Researcher: What is the target, and where does the binder sit?

Modeller: It is an SCP2 sterol-binding domain-containing protein from Haloarculaceae, possibly just one domain of it. The site spans a helical face, acidic strands and neighbouring loops. All structures and binding outcomes here are computed predictions, not measurements.

Researcher: The target sequence is: MAIDIVNEREAWINEWMNKVNTESDYHETGQGWGEGFNGDFVFEVEVDDEYQEAKQYTDDDIENGIAFFAEVSDGEVHDATPIDVDDIAEYDYGFNYHGTYSNWKELIKQNIGPIDGLMSGQFEIEGDMQKILQWSDGASSLANASGMVETSFPEEEA

The starting binder, a nanobody, is: QVQLQESGGGLVQSGGSLRLSCAASRNISILRAMGWYRQAPGNQRELVASIYRNGNTIYVDSVKGRFTISRDIAENTVYLQMNSLNPEDTAVYYCKGVERIGGLHEPYWGKGTQVTVSS

Predicted starting complex, target first:
């Protein structure tokens, strides 16, 4: 059953976590991630025109975008939850990977990779870029898992 | 430190059932995840099932519908109910817990319990 990342955020991030841990190759490509450093992520979806179309099917507590906090180490996601974008600074993350809804949609559809997205400027990262590059296969595994989630984009069906 | 102690392994005939237990030395409600892994001779340790702080569970495909992970927070114990066992389930089963300390994730492993399924 397809899941709407904007309007069914809890279900979406839980399914992503399940895909990472049971169906992706992140067990292999993420080995060692978070050893000696905070490997936890915020994923932040920023407002753009397409986001405004997508959220018109939801309550207004997602007015400023959506975000997720994921606890990631040694080839596994240990917890993942939606968080309020206004509360991001309260979470102890090592990395914030952020971009607009349109760019996130391209990543989920597997039209861009997570490293290519950083190089092109479609995404930005707060955190140690050298770690991201050193574990670039791990980053790709996490992004590939988002493509394993059957995601609905209701704004595209209107 | 969290100490984990598995029990409930043993020899069972194909089609049988076993229930594994993993007792933790501390309150398991603070652990981000607890899970069962297994290692057959000549293989790497692999995930079997996990239960997360929010109560969500996951299973690898080879055990879906046959195995059930559960927890008893009051008893600080995680269980793996294994039904319809077959010889391919033969392995040492390990309990794993994960604690988040200062932005780092600390894994804790039990010593393992042998499960042997005869044909």
């Amino acid at each position: 059953m397809a899941i709407d990342i904007v309007n069914e955020r809890e279900a979406w991030i839980n399914e992503w976590m399940n895909k990472v841990n049971t169906e992706s190759d992140y067990h292999e490509t993420g080995q060692g991630w978070g050893e000696g450093f905070n490997g936890d992520f915020v994923f932040e979806v920023e407002v753009d025109d397409e986001y405004q179309e997508a959220k018109q099917y939801t309550d207004d507590d997602i007015e400023n975008g959506i975000a997720f906090f994921a606890e990631v180490s040694d080839g596994e996601v240990h917890d993942a939850t939606p968080i309020d974008v206004d509360d991001i600074a309260e979470y102890d993350y090592g990395f914030n990977y952020h971009g607009t809804y349109s760019n996130w949609k391209e990543l989920i559809k597997q039209n861009i990779g997570p490293i290519d997205g950083l190089m092109s400027g479609q995404f930005e990262i707060e955190g140690d870029m050298q770690k991201i590059l050193q574990w670039s296969d791990g980053a790709s595994s996490l992004a590939n898992a988002s493509g394993m989630v059957e995601t609905s984009f209701p704004e595209e069906e209107a | 430190q969290v100490q984990l102690q598995e029990s409930g392994g043993g020899l069972v005939q194909s089609g049988g059932s076993l229930r594994l237990s993993c007792a933790a030395s501390r309150n398991i409600s603070i652990l981000r995840a607890m899970g069962w892994y297994r290692q057959a001779p000549g293989n790497q340790r692999e995930l079997v099932a996990s239960i997360y702080r929010n109560g969500n569970t996951i299973y690898v495909d080879s055990v879906k519908g046959r195995f059930t992970i559960s927890r008893d927070i009051a008893e600080n114990t995680v269980y793996l109910q294994m039904n319809s066992l077959n010889p391919e389930d033969t392995a040492v089963y390990y309990c794993k817990g994960v604690e988040r300390i200062g932005g780092l994730h600390e894994p804790y492993w039990g010593k393992g319990t042998q499960v042997t399924v005869s044909s």

Which residues meet?

Modeller: Numbering is sequential along each chain, not by an antibody scheme. The nanobody's CDR2 lies against the target's helical Asn14, Met17, Asn18, Asn21 and Thr22. CDR1 and CDR3 cover its strands around Glu71, Glu76 and His78, and CDR3 reaches loop residues Gly36, Phe37, Asp40 and Asp92. This design is our first reference.

Researcher: What does changing the binder's histidine 105 to phenylalanine, in CDR3, do?

Modeller: The variant is a far poorer predicted binder. His105 hydrogen-bonds to the target's Asp40 and rests against Glu71, Ser73 and His78, whereas the variant has no reliable placement. Phenylalanine keeps a ring but cannot hydrogen-bond, which probably matters in such polar surroundings.

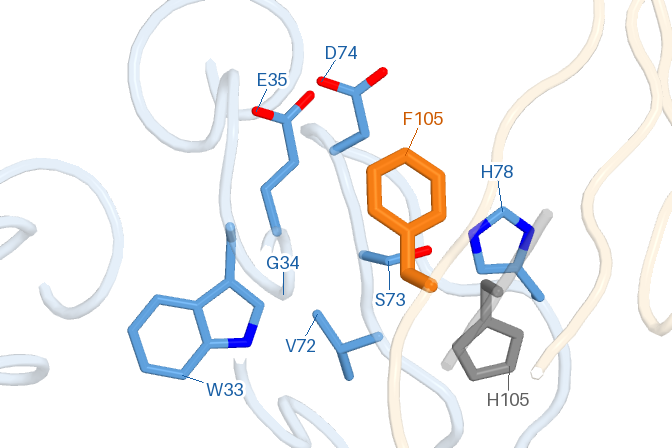
Histidine 105 to phenylalanine near the target's Ser73 and His78, with the old side chain gray, the new one orange and target residues blue. Dashes in these pictures mark polar contacts in a single prediction; the description keeps to bonds found in a majority of the models.

Researcher: And alanine 33 to methionine, isoleucine 58 to phenylalanine, leucine 104 to isoleucine and glutamate 106 to leucine together?

Modeller: The modelled interaction gets much weaker, with no dependable pose. In the reference, Ala33 grazes the target's His78, Ile58 lies on the helix, Leu104 covers Gly36 and Phe37, and Glu106 has no consistent partner. Crowding is plausible, but no single change can be blamed.

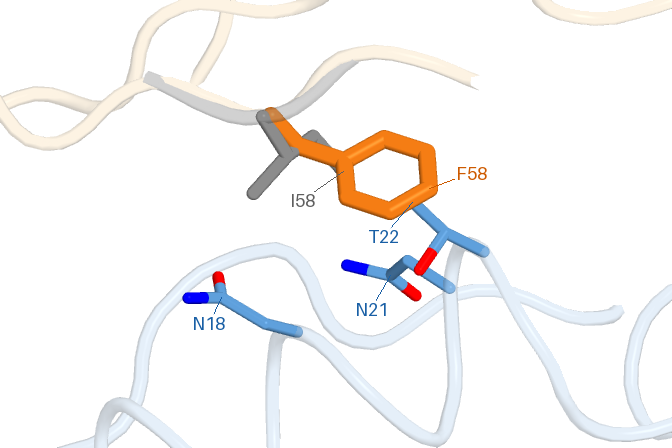
Isoleucine 58 to phenylalanine, overlaid on the reference pose beside the target's Asn18, Asn21 and Thr22.

Researcher: What about glycine 103 to arginine, in CDR3?

Modeller: It scores far below the reference. Gly103 skims the target's loops at Phe37 to Asp40 and at Asp92. Arginine might seem suited to those aspartates, yet the variant finds no convincing pose.

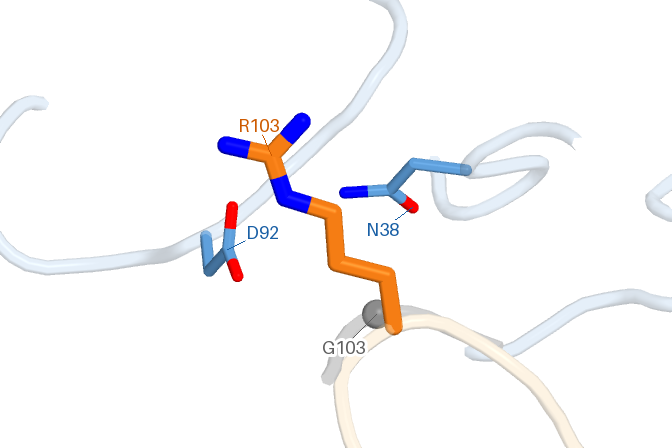
Glycine 103 to arginine, with the target's Asn38 and Asp92.

Researcher: And the opposite charge, glycine 103 to glutamate?

Modeller: That is also a much poorer predicted binder, again with uncertain placement. Since both charges fare badly, I infer that glycine's small size or backbone freedom helps this loop fit.

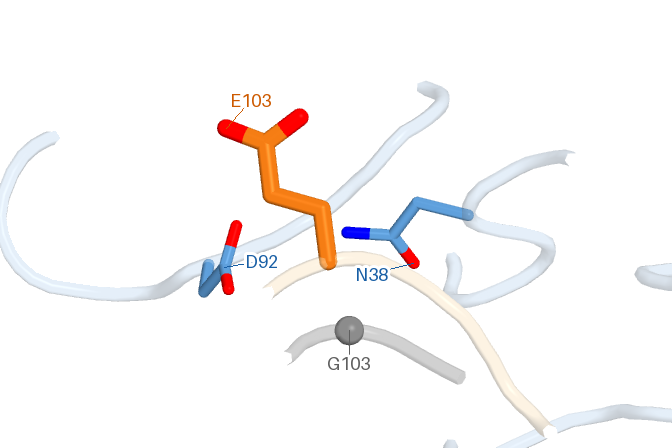
Glycine 103 to glutamate, with the target's Asn38 and Asp92.

Researcher: How does lysine 96 to glutamine fare, at the base of CDR3?

Modeller: It falls far below the reference. Lys96 forms a salt bridge with the target's Glu76, and the glutamine variant cannot be placed with confidence. Glutamine is polar but neutral, so the positive charge appears important.

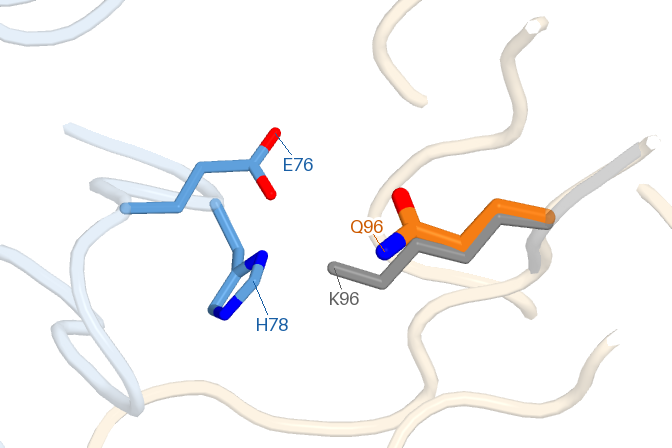
Lysine 96 to glutamine, overlaid on the reference pose near the target's Glu76 and His78.

Researcher: What about alanine 33 to threonine, in CDR1?

Modeller: The modelled interaction gets stronger, and this becomes the reference. Alanine only brushes the target's His78, while threonine hydrogen-bonds to it. A slightly larger side chain with a hydroxyl seems to suit the spot, even though the binder's Tyr37 and Asn56 lose their hydrogen bonds to Glu76 and Asn14.

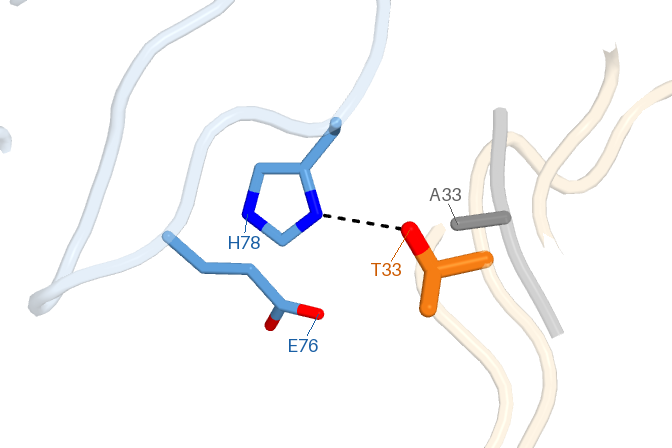
Alanine 33 to threonine, with the target's Glu76 and His78.

Researcher: And isoleucine 58 to glutamine, in CDR2?

Modeller: This variant scores far below the reference. Isoleucine rests on the target's Thr22. Glutamine keeps that contact, lies against Asn21 and hydrogen-bonds to its backbone, while the binder's Asn56 gains a bond to Asn18. These apparent gains do not explain the drop.

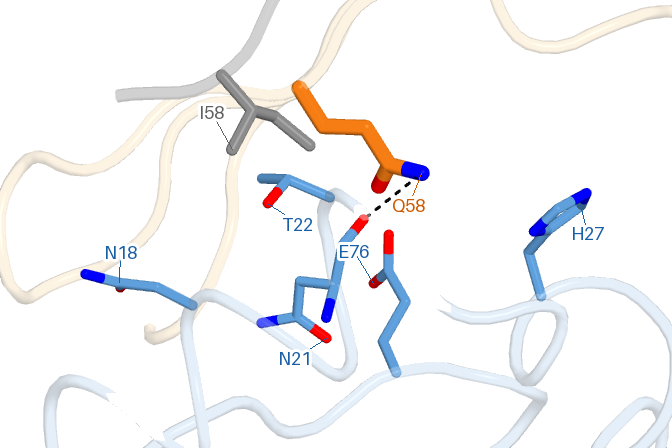
Isoleucine 58 to glutamine, with the target's Asn18, Asn21 and Thr22.

Researcher: What does valine 98 to isoleucine do in CDR3?

Modeller: Predicted binding is about the same, so valine stays. Either side chain sits against the target's His78, and the binder's Arg53 picks up some packing with Asp79. The extra carbon seems tolerated without adding much.

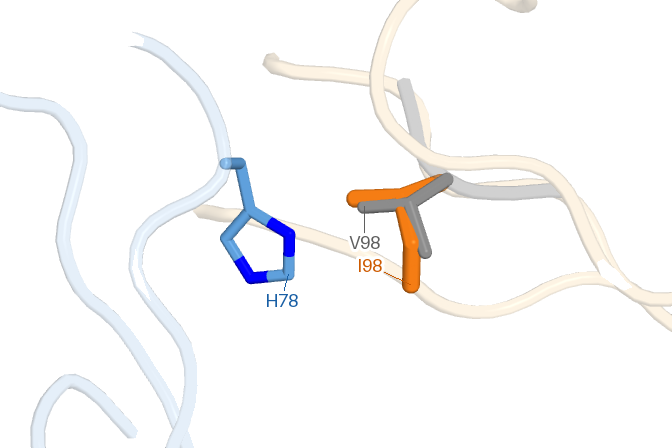
Valine 98 to isoleucine, with the target's His78.

Researcher: And arginine 53 to tyrosine, in CDR2?

Modeller: It scores level with the reference, which keeps arginine. The salt bridge to the target's Asp79 disappears and tyrosine finds no lasting partner, suggesting that this bridge contributes little.

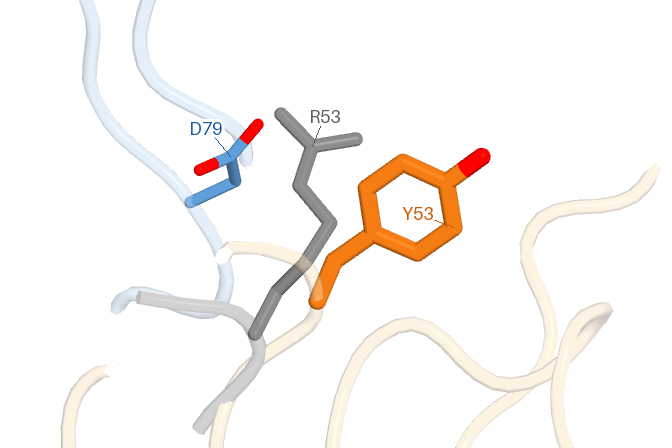
Arginine 53 to tyrosine, with the target's Asp79.

Researcher: Next door, what about asparagine 54 to arginine?

Modeller: That is a better predicted binder and takes over as the reference. Asparagine hydrogen-bonds to the target's Asn14. Arginine instead reaches the strand, lying against Asp79 and Thr81 and forming a salt bridge with Asp79. Its length and charge probably suit this acidic edge.

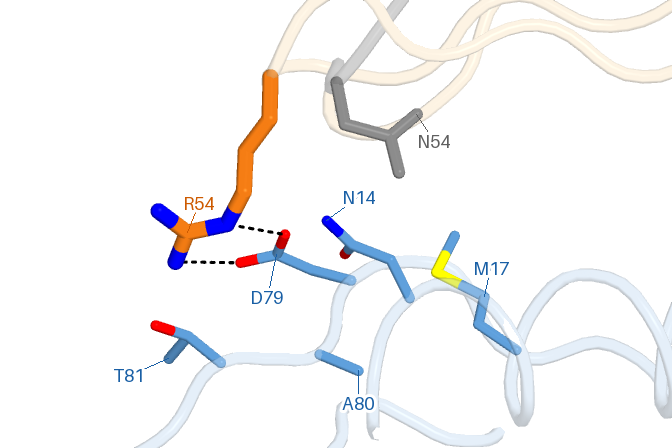
Asparagine 54 to arginine, with the target's Asn14, Asp79 and Thr81.

Researcher: How about arginine 32 to glycine, serine 50 to glycine, valine 98 to lysine and leucine 104 to methionine?

Modeller: Together they make the modelled interaction far weaker, and no trustworthy pose emerges. The changes remove Arg32's salt bridge to the target's Glu71 and Ser50's light contact with Glu76, put a charge where valine meets His78, and alter the side chain covering Gly36 and Phe37. Their effects cannot be separated.

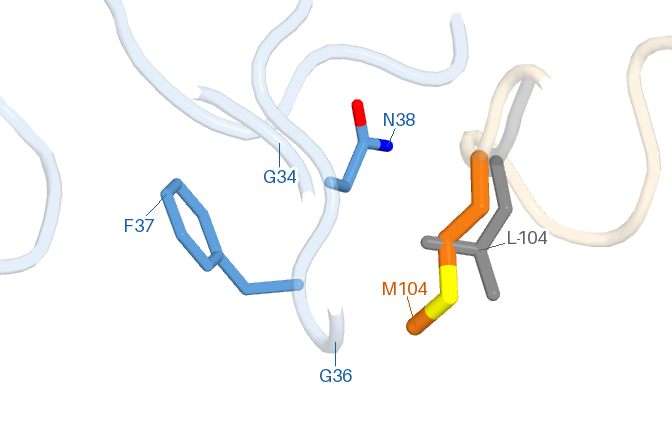
Leucine 104 to methionine, with the target's Gly36 and Phe37.

Researcher: And arginine 32 to serine, isoleucine 58 to leucine, tyrosine 59 to glutamate and glycine 103 to arginine?

Modeller: The combination scores below the reference. Ser32 cannot keep the salt bridge to the target's Glu71, Leu58 trades Asn21 for Asn18, and Glu59 loses tyrosine's faint contact with Thr22. Arg103 does find room here, against Asn38, but the binder's Arg100 loses its bridges to Glu71 and Asp92. Arg53 now pairs with Glu71, and His105 switches its hydrogen bond from Glu71 to Asp40. The disturbed charge network may be the cost, though no change is isolated.

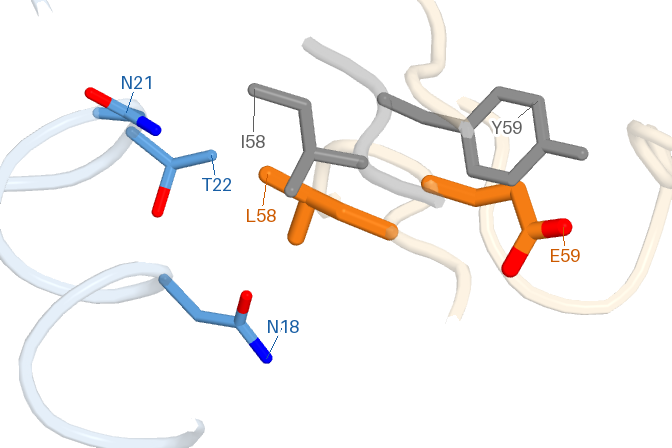
Isoleucine 58 to leucine and tyrosine 59 to glutamate, with the target's Asn18, Asn21 and Thr22.

Researcher: What about threonine 33 to alanine, arginine 53 to serine, arginine 54 to asparagine and glutamate 106 to tyrosine?

Modeller: The result is a much poorer predicted binder. The hydrogen bond to the target's His78 goes, and neither 53 nor 54 can bridge to Asp79. Position 106 still has no regular partner, and the returning hydrogen bonds from the binder's Tyr37 and Asn56 do not compensate. Undoing both earlier gains probably accounts for some of the fall.

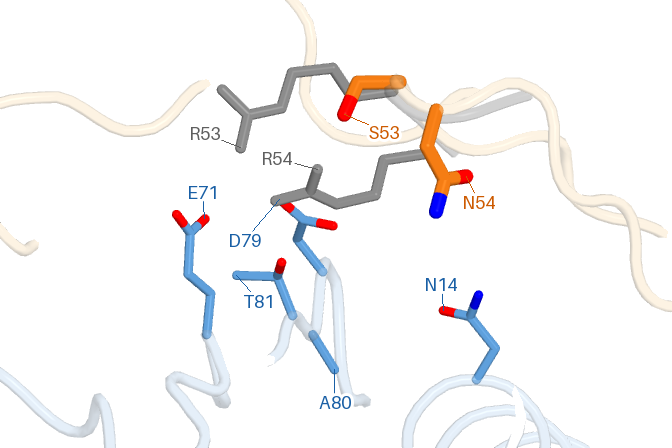
Arginine 54 to asparagine and arginine 53 to serine, with the target's Asn14, Glu71 and Asp79.

Researcher: And leucine 31 to phenylalanine, tyrosine 52 to valine, asparagine 56 to leucine and isoleucine 58 to glutamine?

Modeller: This scores above the reference and replaces it. Position 31 makes no stable contact either way. Val52 keeps the target's Met17 but gives up tyrosine's contact with His78 and hydrogen bonds to Asn21 and Glu76. Leu56 settles on Asn14, where asparagine only grazes Met17 and Asn18. Gln58 leaves Thr22 to lie against Asn18 and hydrogen-bond to Asn21.

In the binder's framework, Leu47 now meets Asn21 and Tyr37 regains Glu76. Thr33 packs against His78 without its hydrogen bond, and Arg53 releases Asp79. Perhaps the smaller residue at 52 lets the helix seat differently, but credit belongs to the set. Gln58 fares badly as a lone change, so its value seems to depend on context.

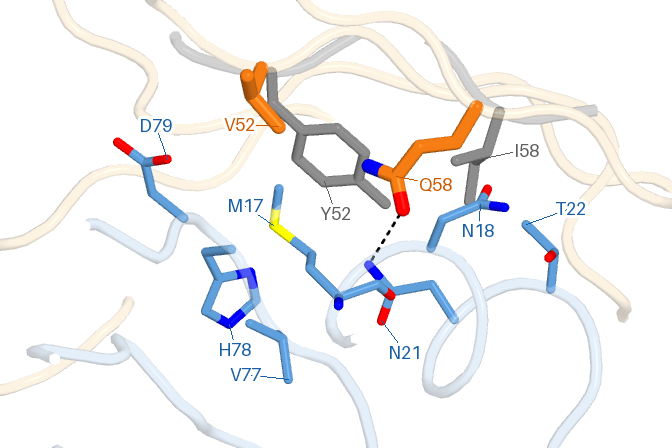
Tyrosine 52 to valine and isoleucine 58 to glutamine, with the target's Met17, Asn18 and Asn21.

Researcher: What does serine 29 to leucine do in CDR1?

Modeller: The modelled interaction is essentially unchanged, and serine stays. Neither residue engages the target consistently, which probably explains the indifference.

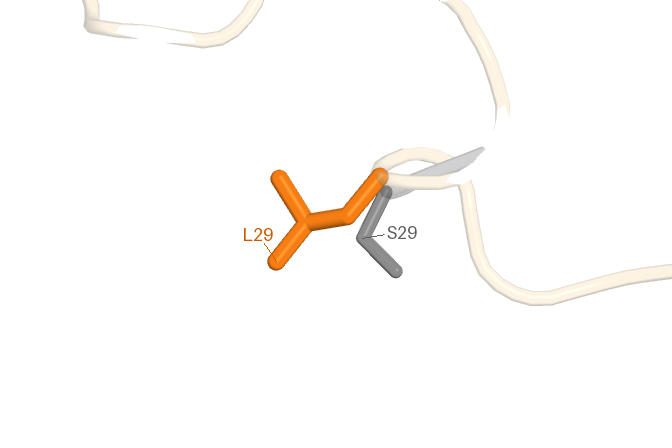
Serine 29 to leucine, with no target residue near enough to draw.

Researcher: And arginine 54 to leucine?

Modeller: It gives a poorer predicted binder. In this reference, Arg54 bridges to the target's Asp79 and hydrogen-bonds to Asn14 and the Ala80 backbone. Leucine holds none of these. The binder's Arg53 takes over Asp79 without making up the loss, suggesting that where the charge sits matters.

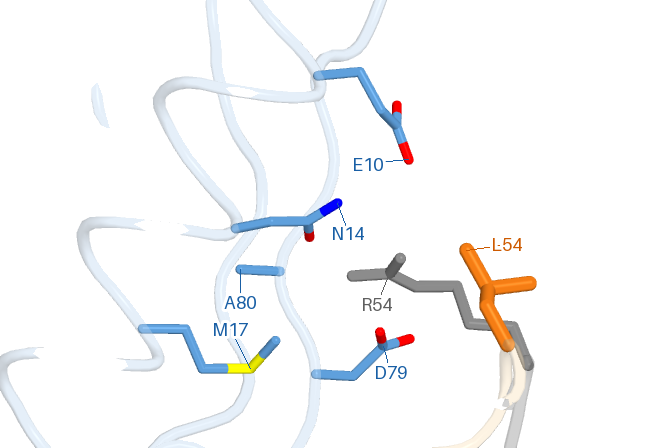
Arginine 54 to leucine, with the target's Asn14, Asp79 and Ala80.

Researcher: Which design is best overall?

Modeller: The one carrying Phe31, Thr33, Val52, Arg54, Leu56 and Gln58. It is a far better predicted binder than the start, with a confidently modelled interface.

Its sequence is: QVQLQESGGGLVQSGGSLRLSCAASRNISIFRTMGWYRQAPGNQRELVASIVRRGLTQYVDSVKGRFTISRDIAENTVYLQMNSLNPEDTAVYYCKGVERIGGLHEPYWGKGTQVTVSS

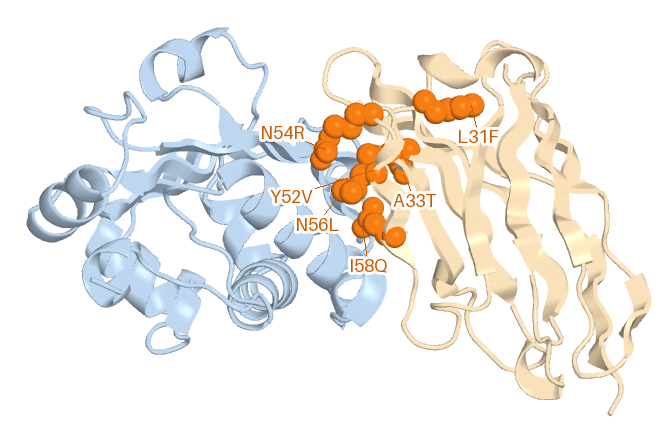
The whole final complex, with the target pale blue, the binder pale orange and side chains that differ from the start as orange spheres.

Researcher: So what does this target want from a binder?

Modeller: The predictions favor well-placed positive charges, above all the binder's Lys96 against the target's Glu76 and Arg54 against Asp79. Arg32 on Glu71 and Arg100 on Asp40 and Asp92 also persist, though neither is changed alone. Around the target's His78, they favor threonine at binder position 33, valine or isoleucine at 98, and a hydrogen-bonding histidine at 105. Against the target's loops, the binder keeps Gly103 and Leu104, and along the helix Val52, Leu56 and Gln58 are favored as a group.

They argue against neutralizing binder positions 54 or 96, putting phenylalanine at 105 or a large charged residue at 103, and introducing Gln58 by itself. Position 29 and the salt bridge from 53 appear to matter little.